Target, an acetyltransferase from Stenotrophomonas: MQNMTSDHWSIDSPRLSLRPFTSGDADEAFAGITPGLTRYMAFEPPPSHEAFAAVWQAWLPAIADGTDITFVIRRREDGVFLGLAGLHRTGDAEPELGIWIAEAMHGHGYGREAVAAVWSSASQRLSCAAFRYPVAEQNRSSRSLAESLGGQPVAREQGVKYTTIIYRVPAAMHGVATDVAESR

Starting design, a 69-residue minibinder: KRFRPSLLFGAPIDEVSLEELRRIADEAGEDADMAAFDSRSESGRPITLYLLQVREGNRVRIYVAVVPR

A model of the two together, with the target as the first chain:
């Protein structure tokens, strides 16, 4: 019946704790989705707690099934809510990574650390060869991260608010990657 | 059609009446997927949450109706 548990998906990084979303995280997540945050993001603030509940209620069975994992990002030192990360469509050939950090917590590299942690963990747990990582064109930090993980831009999508660069980020090779060095 | 939560992460959300949500669903036909959840309002009253996902080409819109039970 159940293939995955929340403990199965839990991730730790040097400063961060990433745990699957629960209903108890809803108020902090709702408060973090501000007009300022979403100005340059793909989503908009939910119009009410109840509208947001419709959305996160849909996350819960997907987390239980292991098909889409929304993570709550907290600072390990003090438990402060930082944002959400996403690992979506885990059964697809190229699962998708997503991330947002609350406005007040920008500027500390939390988003980069969180995305890298999800990517590394998902590479170990899934058998996919690569991930999709949609990044706003102007988000130099996230684009640099994608490229440092071996990612390549493969598409551009025109949005209402901005252009999104879709990166294809190869899965981490847990172990030694065997490269054949060839000139040309 | 399976409801794919990843589309909810980055799609616009509009709160509408159940009547309007049903109208949108009828117009969208096979491009719409709906889910319903029993829940409680902030004040603790029982409600049903209707979530409608509509595909418009490569874009998705989300409509939500909050209905007392």
């Amino acid at each position: 019946m159940q293939n995955m548990t929340s403990d199965h998906w839990s991730i730790d990084s040097p400063r961060l704790s990433l745990r699957p979303f629960t209903s108890g995280d809803a108020d902090e997540a709702f408060a973090g989705i501000t007009p300022g945050l979403t100005r340059y993001m793909a989503f908009e603030p939910p119009p009410s707690h109840e509208a947001f509940a419709a959305v996160w209620q849909a996350w819960l069975p997907a987390i239980a099934d292991g098909t889409d994992i929304t993570f709550v990002i907290r600072r390990r030192e003090d438990g402060v809510f930082l944002g959400l990360a996403g690992l979506h469509r885990t059964g697809d050939a190229e699962p998708e990574l997503g991330i947002w950090i609350a406005e007040a917590m920008h500027g500390h590299g939390y988003g980069r650390e969180a995305v890298a942690a999800v990517w590394s963990s998902a590479s170990q747990r899934l058998s996919c060869a690569a991930f999709r990582y949609p990044v706003a064109e102007q988000n130099r930090s996230s684009r640099s991260l994608a490229e440092s993980l071996g990612g390549q831009p493969v598409a551009r999508e025109q949005g209402v608010k901005y252009t999104t660069i879709i990166y294809r980020v190869p899965a981490a090779m847990h172990g030694v990657a065997t490269d054949v060095a060839e000139s040309r | 059609k399976r409801f794919r939560p990843s589309l909810l992460f980055g799609a616009p959300i509009d709160e509408v009446s159940l009547e309007e949500l049903r109208r949108i669903a009828d117009e969208a036909g096979e491009d719409a997927d709906m889910a319903a959840f029993d829940s409680r309002s902030e004040s603790g009253r029982p409600i049903t949450l209707y979530l409608l996902q509509v595909r418009e080409g490569n874009r998705v819109r989300i409509y939500v109706a909050v209905v007392p039970r």

The site centred on the target's helical stretch from His49 to Ala62, where Ala51, Ala53, Ala54, Val55 and Ala58 offered a low, nonpolar surface. The binder laid its strands across this patch, with hydrogen bonds to target Ser48, His49, Glu50 and Gln57, while its N-terminal loop reached toward target Leu84, His88 and Trp100. All structures and outcomes here are model predictions, and none has been checked by experiment.

Each step was compared with the working design, the best one up to that point. Replacements always refer to the binder.

## Step 1: positions 10, 37 and 41

The variant p.Gly10Phe/p.Phe37Glu/p.Ser41Asp ranked far lower and had no reliable pose. Binder Phe37 had rested on target Gln57 and Ala58, while Gly10 and Ser41 made only glancing contacts. Trading an aromatic ring for a carboxylate and adding another acid near target Glu50 could both be costly, but the effects were not separated.

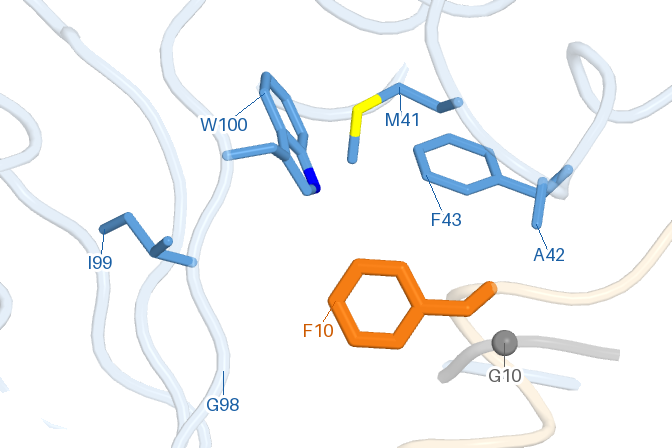
p.Gly10Phe near target Ala42, Phe43 and Trp100, with the old side chain gray, the new one orange and target residues blue. In every panel, a dashed line is a polar contact in that particular model; the description keeps to bonds found in a majority of the models.

## Step 2: positions 8, 9 and 10

With p.Leu8Val/p.Phe9Thr/p.Gly10Val, the design came out behind in the prediction. Binder Leu8 had touched target Val55, and Phe9 had lain against target Leu84, His88 and Trp100. No dependable pose emerged; three consecutive beta-branched residues may have restricted the loop's shape.

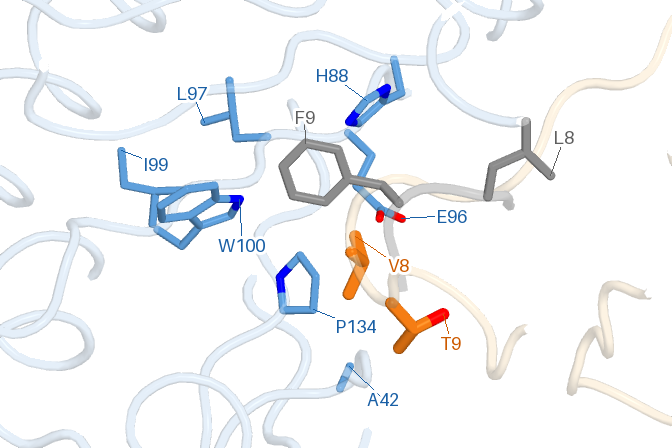
p.Leu8Val/p.Phe9Thr laid onto the earlier pose, near target His88, Ile99 and Trp100.

## Step 3: positions 41, 42 and 49

The combination p.Ser41Arg/p.Glu42Met/p.Leu49Val was predicted to be severely damaging. Binder Glu42 had hydrogen-bonded to target His49, and Leu49 had covered target Glu50, Ala53 and Ala54. Valine might not reach that low surface, although without a trustworthy pose the bulky Arg41 and the other change remained suspects too.

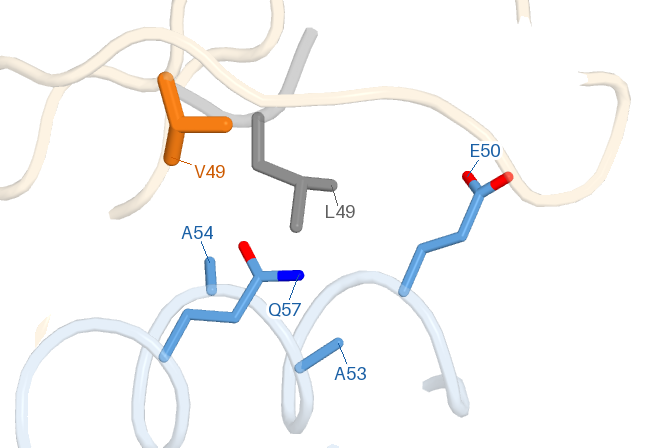
p.Leu49Val beside target Glu50, Ala53, Ala54 and Gln57.

## Step 4: positions 13, 15 and 42

A much weaker binder was expected from p.Ile13Val/p.Glu15Leu/p.Glu42Ala, which could not be placed confidently. The replacements shortened a side chain resting on target Val55 and removed the groups that hydrogen-bonded to target Ser48 and His49. Any of these losses could have contributed.

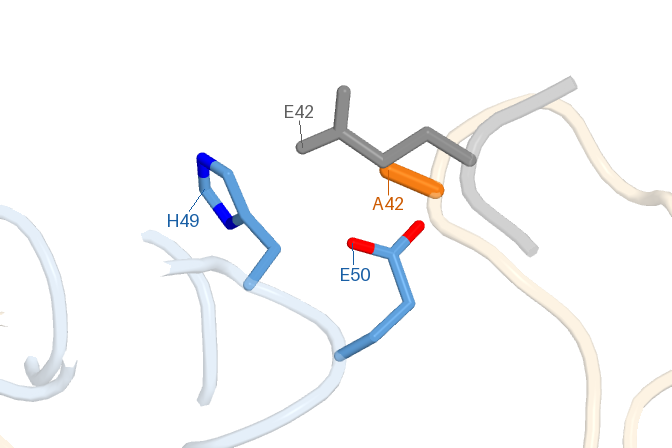
p.Glu42Ala laid onto the earlier pose, beside target His49 and Glu50.

## Step 5: positions 4, 8 and 49

The variant p.Arg4Gln/p.Leu8Met/p.Leu49Ala ranked lower, with its pose uncertain. Binder Arg4 had only brushed target Asp92, and methionine kept position 8 nonpolar. Alanine at 49 removed most of the side chain covering target Ala53 and Ala54, a plausible but unproven cause.

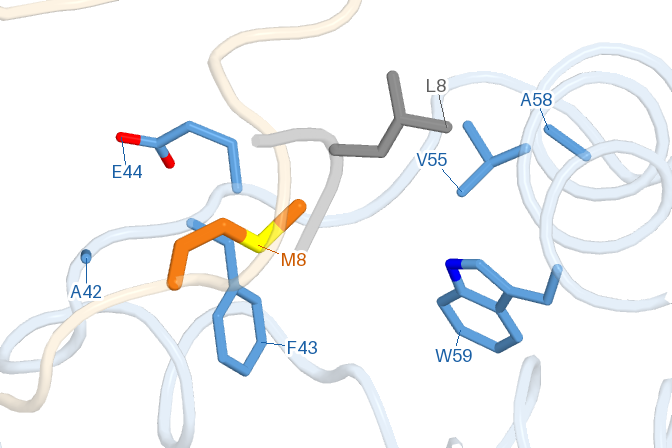
p.Leu8Met laid onto the earlier pose, near target Phe43, Val55 and Trp59.

## Step 6: position 15

On its own, p.Glu15Asp came out far behind in the prediction and left no credible pose. Binder Glu15 had hydrogen-bonded to target Ser48. Aspartate keeps the charge but is one methylene shorter, so the position probably required a hydrogen-bond acceptor with enough reach. That reading also fitted the leucine in step 4.

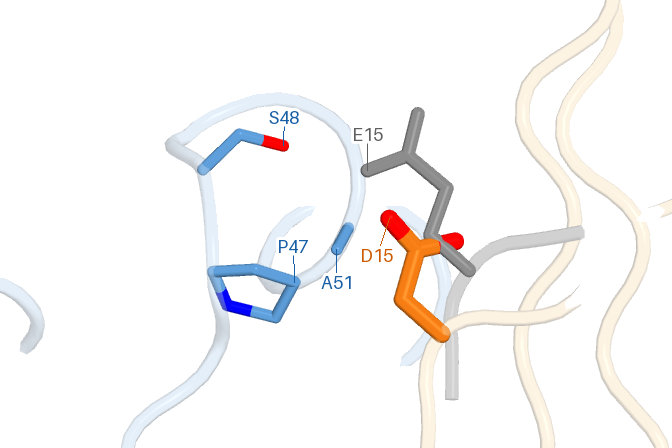
p.Glu15Asp beside target Pro47, Ser48 and Ala51.

## Step 7: position 8

The replacement p.Leu8Ala was predicted to be tolerated, with little change in rank. The leucine's contact with target Val55 gave way to faint alanine contacts with target Trp59, Thr70, Leu84 and Trp100. A large side chain seemed dispensable here, but with no gain the working design kept Leu8.

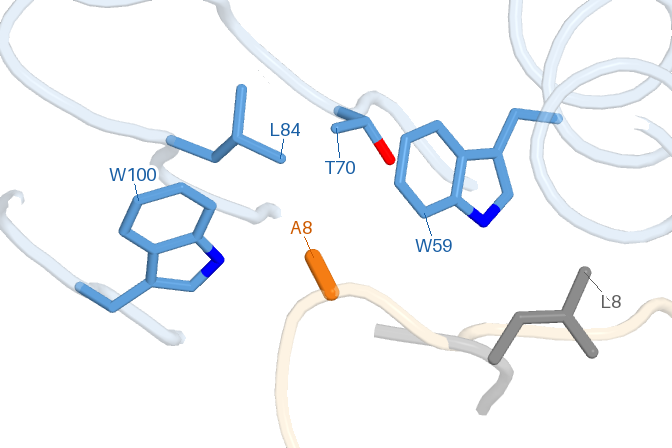
p.Leu8Ala near target Trp59, Thr70, Leu84 and Trp100, with the old binder laid onto the new pose.

## Step 8: positions 37, 42 and 59

For p.Phe37Ile/p.Glu42Leu/p.Arg59Met, the prediction was a far weaker binder with no settled pose. Binder Arg59 had merely grazed target Gln158 and Val160, and Leu42 gave up a side-chain hydrogen bond to target His49. As in step 1, the Phe37 ring was gone, suggesting that branched isoleucine could not substitute for a flat face against target Gln57 and Ala58.

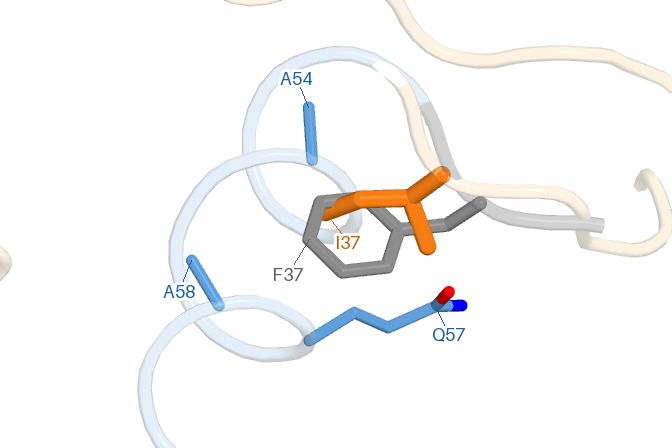
p.Phe37Ile beside target Ala54, Gln57 and Ala58.

## Step 9: positions 9, 38 and 49

The set p.Phe9Tyr/p.Asp38Glu/p.Leu49Tyr ranked lower. Binder Tyr9 met target Gly98 instead of Leu84, His88 and Trp100, and Glu38 made no lasting contact. Tyr49 kept target Ala53 and Ala54 but exchanged Glu50 for Gln57. Binder Pro5 gained target Trp59, while Glu42 lost its hold on target His49 and Glu50, perhaps because the larger ring at 49 displaced that edge.

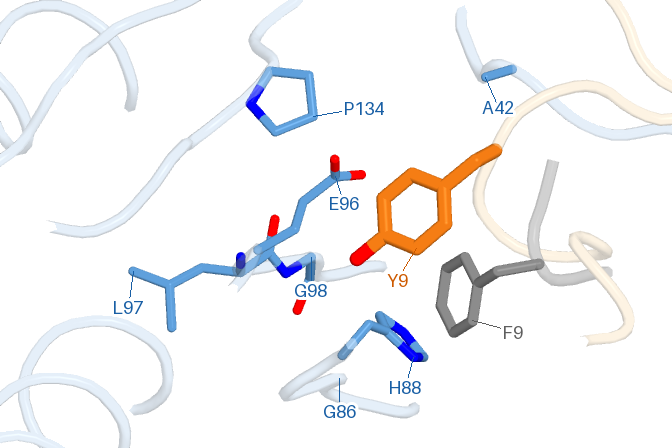
p.Phe9Tyr near target His88, Glu96 and Gly98, with the old binder laid onto the new pose.

## Step 10: positions 9, 29 and 33

The variant p.Phe9Met/p.Gly29Arg/p.Asp33Glu came out about level in the prediction and was not kept. Binder Met9 retained target Trp100 and added Phe43 in place of Leu84 and His88, while positions 29 and 33 stayed off the interface. A flexible nonpolar chain apparently could stand in for the ring.

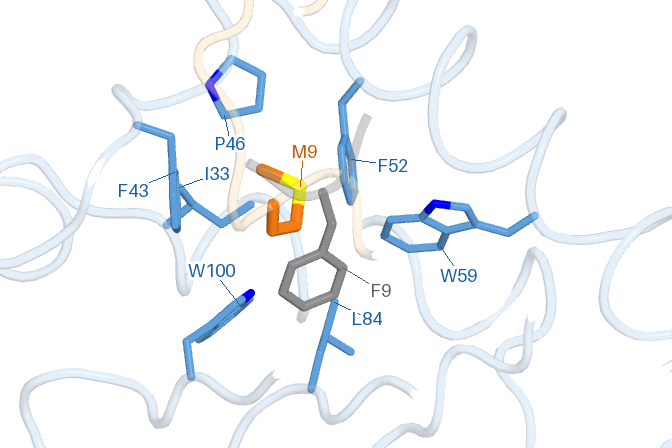
p.Phe9Met among target Phe43, Leu84 and Trp100.

## Step 11: positions 5, 41 and 49

Combining p.Pro5Met/p.Ser41Tyr/p.Leu49Tyr was predicted to be highly damaging, and no convincing pose remained. Binder Pro5 had sat against target Ala62 and Asp68, and methionine removed its backbone constraint. Two tyrosines may also have crowded the area around target Glu50. Since Tyr49 had allowed a pose in step 9, it was unlikely to be the whole explanation.

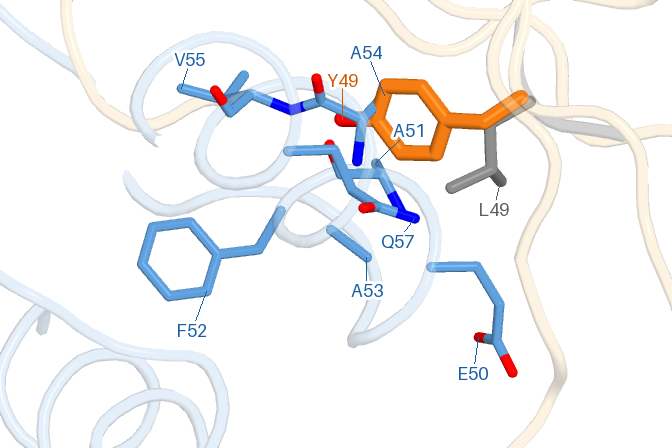
p.Leu49Tyr laid onto the earlier pose, beside target Glu50, Ala53, Ala54 and Gln57.

## Step 12: positions 6, 9 and 11

A weaker binder was expected with p.Ser6His/p.Phe9Leu/p.Ala11Val. Binder His6 kept a hydrogen bond to target Arg89 but lost the serine's backbone bond to target Asp68 and its contact with His88. Leu9 left the ring's partners for target Gly98, and Val11 only skimmed target Ala42 and Phe43. A new contact between binder Glu15 and target Pro47 apparently did not compensate.

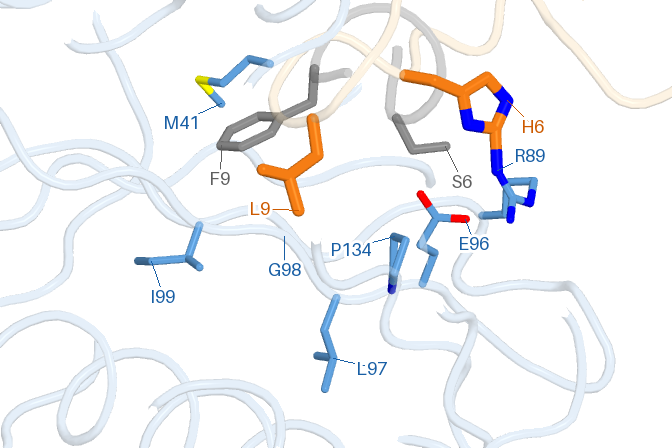
p.Ser6His/p.Phe9Leu near target Arg89, Glu96 and Gly98, with the old binder laid onto the new pose.

## Step 13: position 59

With p.Arg59Tyr, the design ranked about the same, so Arg59 stayed. Tyrosine settled against target Glu157, whereas arginine had scarcely reached target Gln158 and Val160. The added contact brought no evident benefit, suggesting that this peripheral position contributed little.

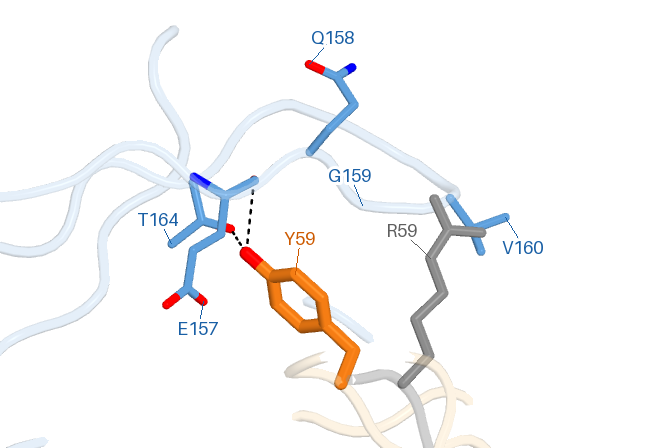
p.Arg59Tyr beside target Glu157, Gln158 and Val160.

## Step 14: position 11

The replacement p.Ala11Gly ranked higher and entered the working design. Alanine had brushed target Phe43, and glycine made similarly light contact with Ala42 and Phe43. The larger changes lay elsewhere: binder Pro5 gained target Trp59, and Phe9 exchanged target His88 for Phe43. Glycine permits backbone angles that alanine disfavors, which may have let the loop settle better.

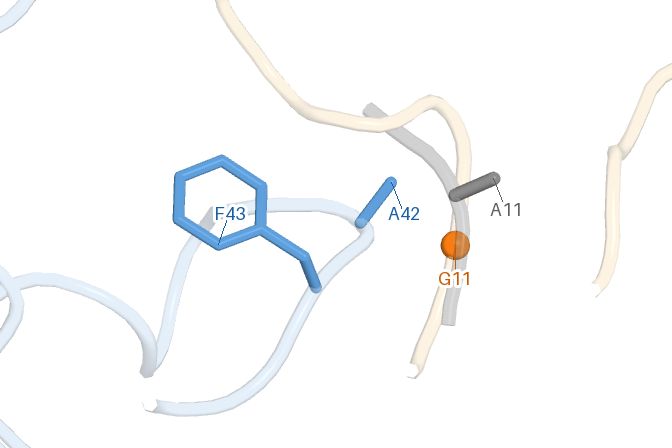
p.Ala11Gly beside target Ala42 and Phe43.

## Step 15: positions 3, 10 and 42

The combination p.Phe3Leu/p.Gly10Ala/p.Glu42Leu was predicted to be tolerated, without a gain, and was set aside. Binder Phe3 no longer had a steady partner, and Leu3 and Ala10 made little or no contact. Leu42 still lay against target His49 and kept its backbone bond to target Glu50. It lost the hydrogen bond to His49 but removed a negative charge close to Glu50, possibly an even trade.

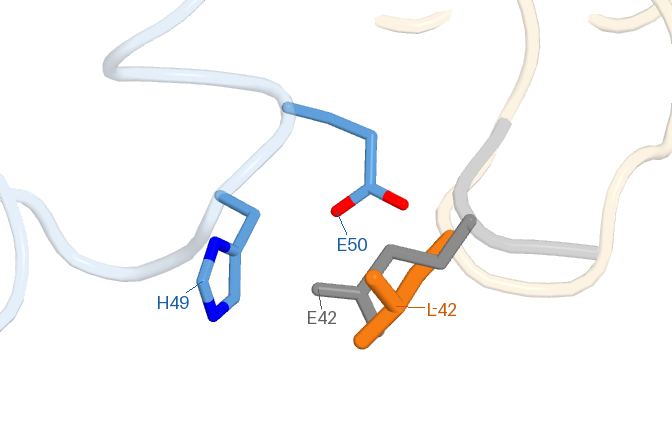
p.Glu42Leu beside target His49 and Glu50.

## Step 16: positions 8, 10 and 42

The variant p.Leu8Ala/p.Gly10Ala/p.Glu42Leu came out ahead in the prediction and became the working design. Binder Leu8 had by then only grazed target Phe43, Ile99 and Trp100, whereas Ala8 fitted against His88. Ala10 stayed lightly on target Ala42, and Leu42 made the same trade as before. Binder Leu7 gained a backbone hydrogen bond to target Trp59 and Pro12 met target Glu44, while Pro5 left target Trp59 and Ala62.

The contrast with step 15 suggested that a small residue at 8 helped the loop rearrange. However, Ala8 alone had been neutral in step 7, so any benefit probably depended on the accompanying changes.

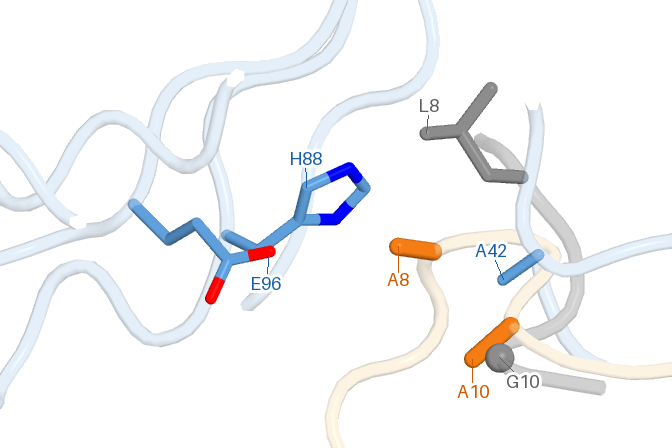
p.Leu8Ala/p.Gly10Ala near target Ala42, His88 and Glu96, with the old binder laid onto the new pose.

## Step 17: positions 3, 9 and 59

A stronger binder was expected from p.Phe3Leu/p.Phe9Met/p.Arg59Ile, and all three replacements were kept. Position 3 stayed out of contact. Binder Phe9 had been resting on target Ile33, Phe43 and Pro46, but Met9 just brushed Arg89, and Ile59 lightly touched target Ala42 rather than Val160.

These sparse contacts did not explain the gain. A shift of the loop may have: binder Arg4 now lay against target Ala62 and Asp68 and formed a salt bridge with Asp65, although Leu7 lost target Trp59 and Asp68, and Ala8 lost His88.

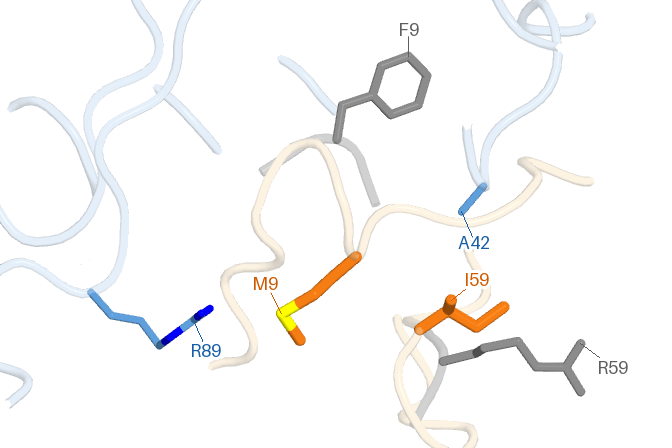
p.Phe9Met/p.Arg59Ile near target Ala42 and Arg89, with the old binder laid onto the new pose.

## The resulting design

The best design overall carried p.Phe3Leu/p.Leu8Ala/p.Phe9Met/p.Gly10Ala/p.Ala11Gly/p.Glu42Leu/p.Arg59Ile. It ranked far higher than the start and had a confidently predicted interface.

Final sequence: KRLRPSLAMAGPIDEVSLEELRRIADEAGEDADMAAFDSRSLSGRPITLYLLQVREGNIVRIYVAVVPR

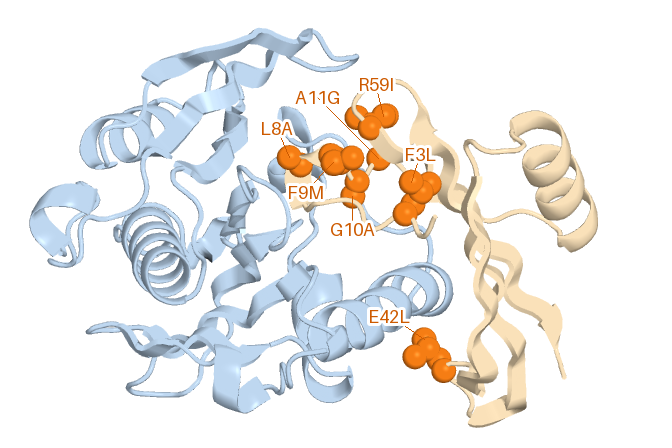
The final complex, with the target pale blue, the binder pale orange and side chains that differ from the start as orange spheres.

## What this target wants

The predictions favored keeping nonpolar side chains over the target's alanine-rich helix: binder Phe37 on Gln57 and Ala58, Leu49 on Glu50, Ala53 and Ala54, and support from Ile13, Leu51, Ile62 and Val64. Binder Glu15 and Ser39 supplied hydrogen bonds to target Ser48 and Gln57. Position 42 accepted leucine, which preserved packing on target His49 and the backbone bond to Glu50.

In the binder's loop, the predictions favored glycine at 11 and, in combination, alanines at 8 and 10 with methionine at 9. In that arrangement binder Arg4 paired with target Asp65, Ser6 hydrogen-bonded to target Glu96, Leu7 nestled against target Leu84, Ala85, Gly98 and Ile99, and Ala10 formed a backbone hydrogen bond with target Phe43.

The clearest change to avoid was shortening Glu15. Replacing Phe37 or Leu49, or putting a bulky or charged residue at 41, also accompanied lower ranks every time, though only in combinations that left the individual costs uncertain.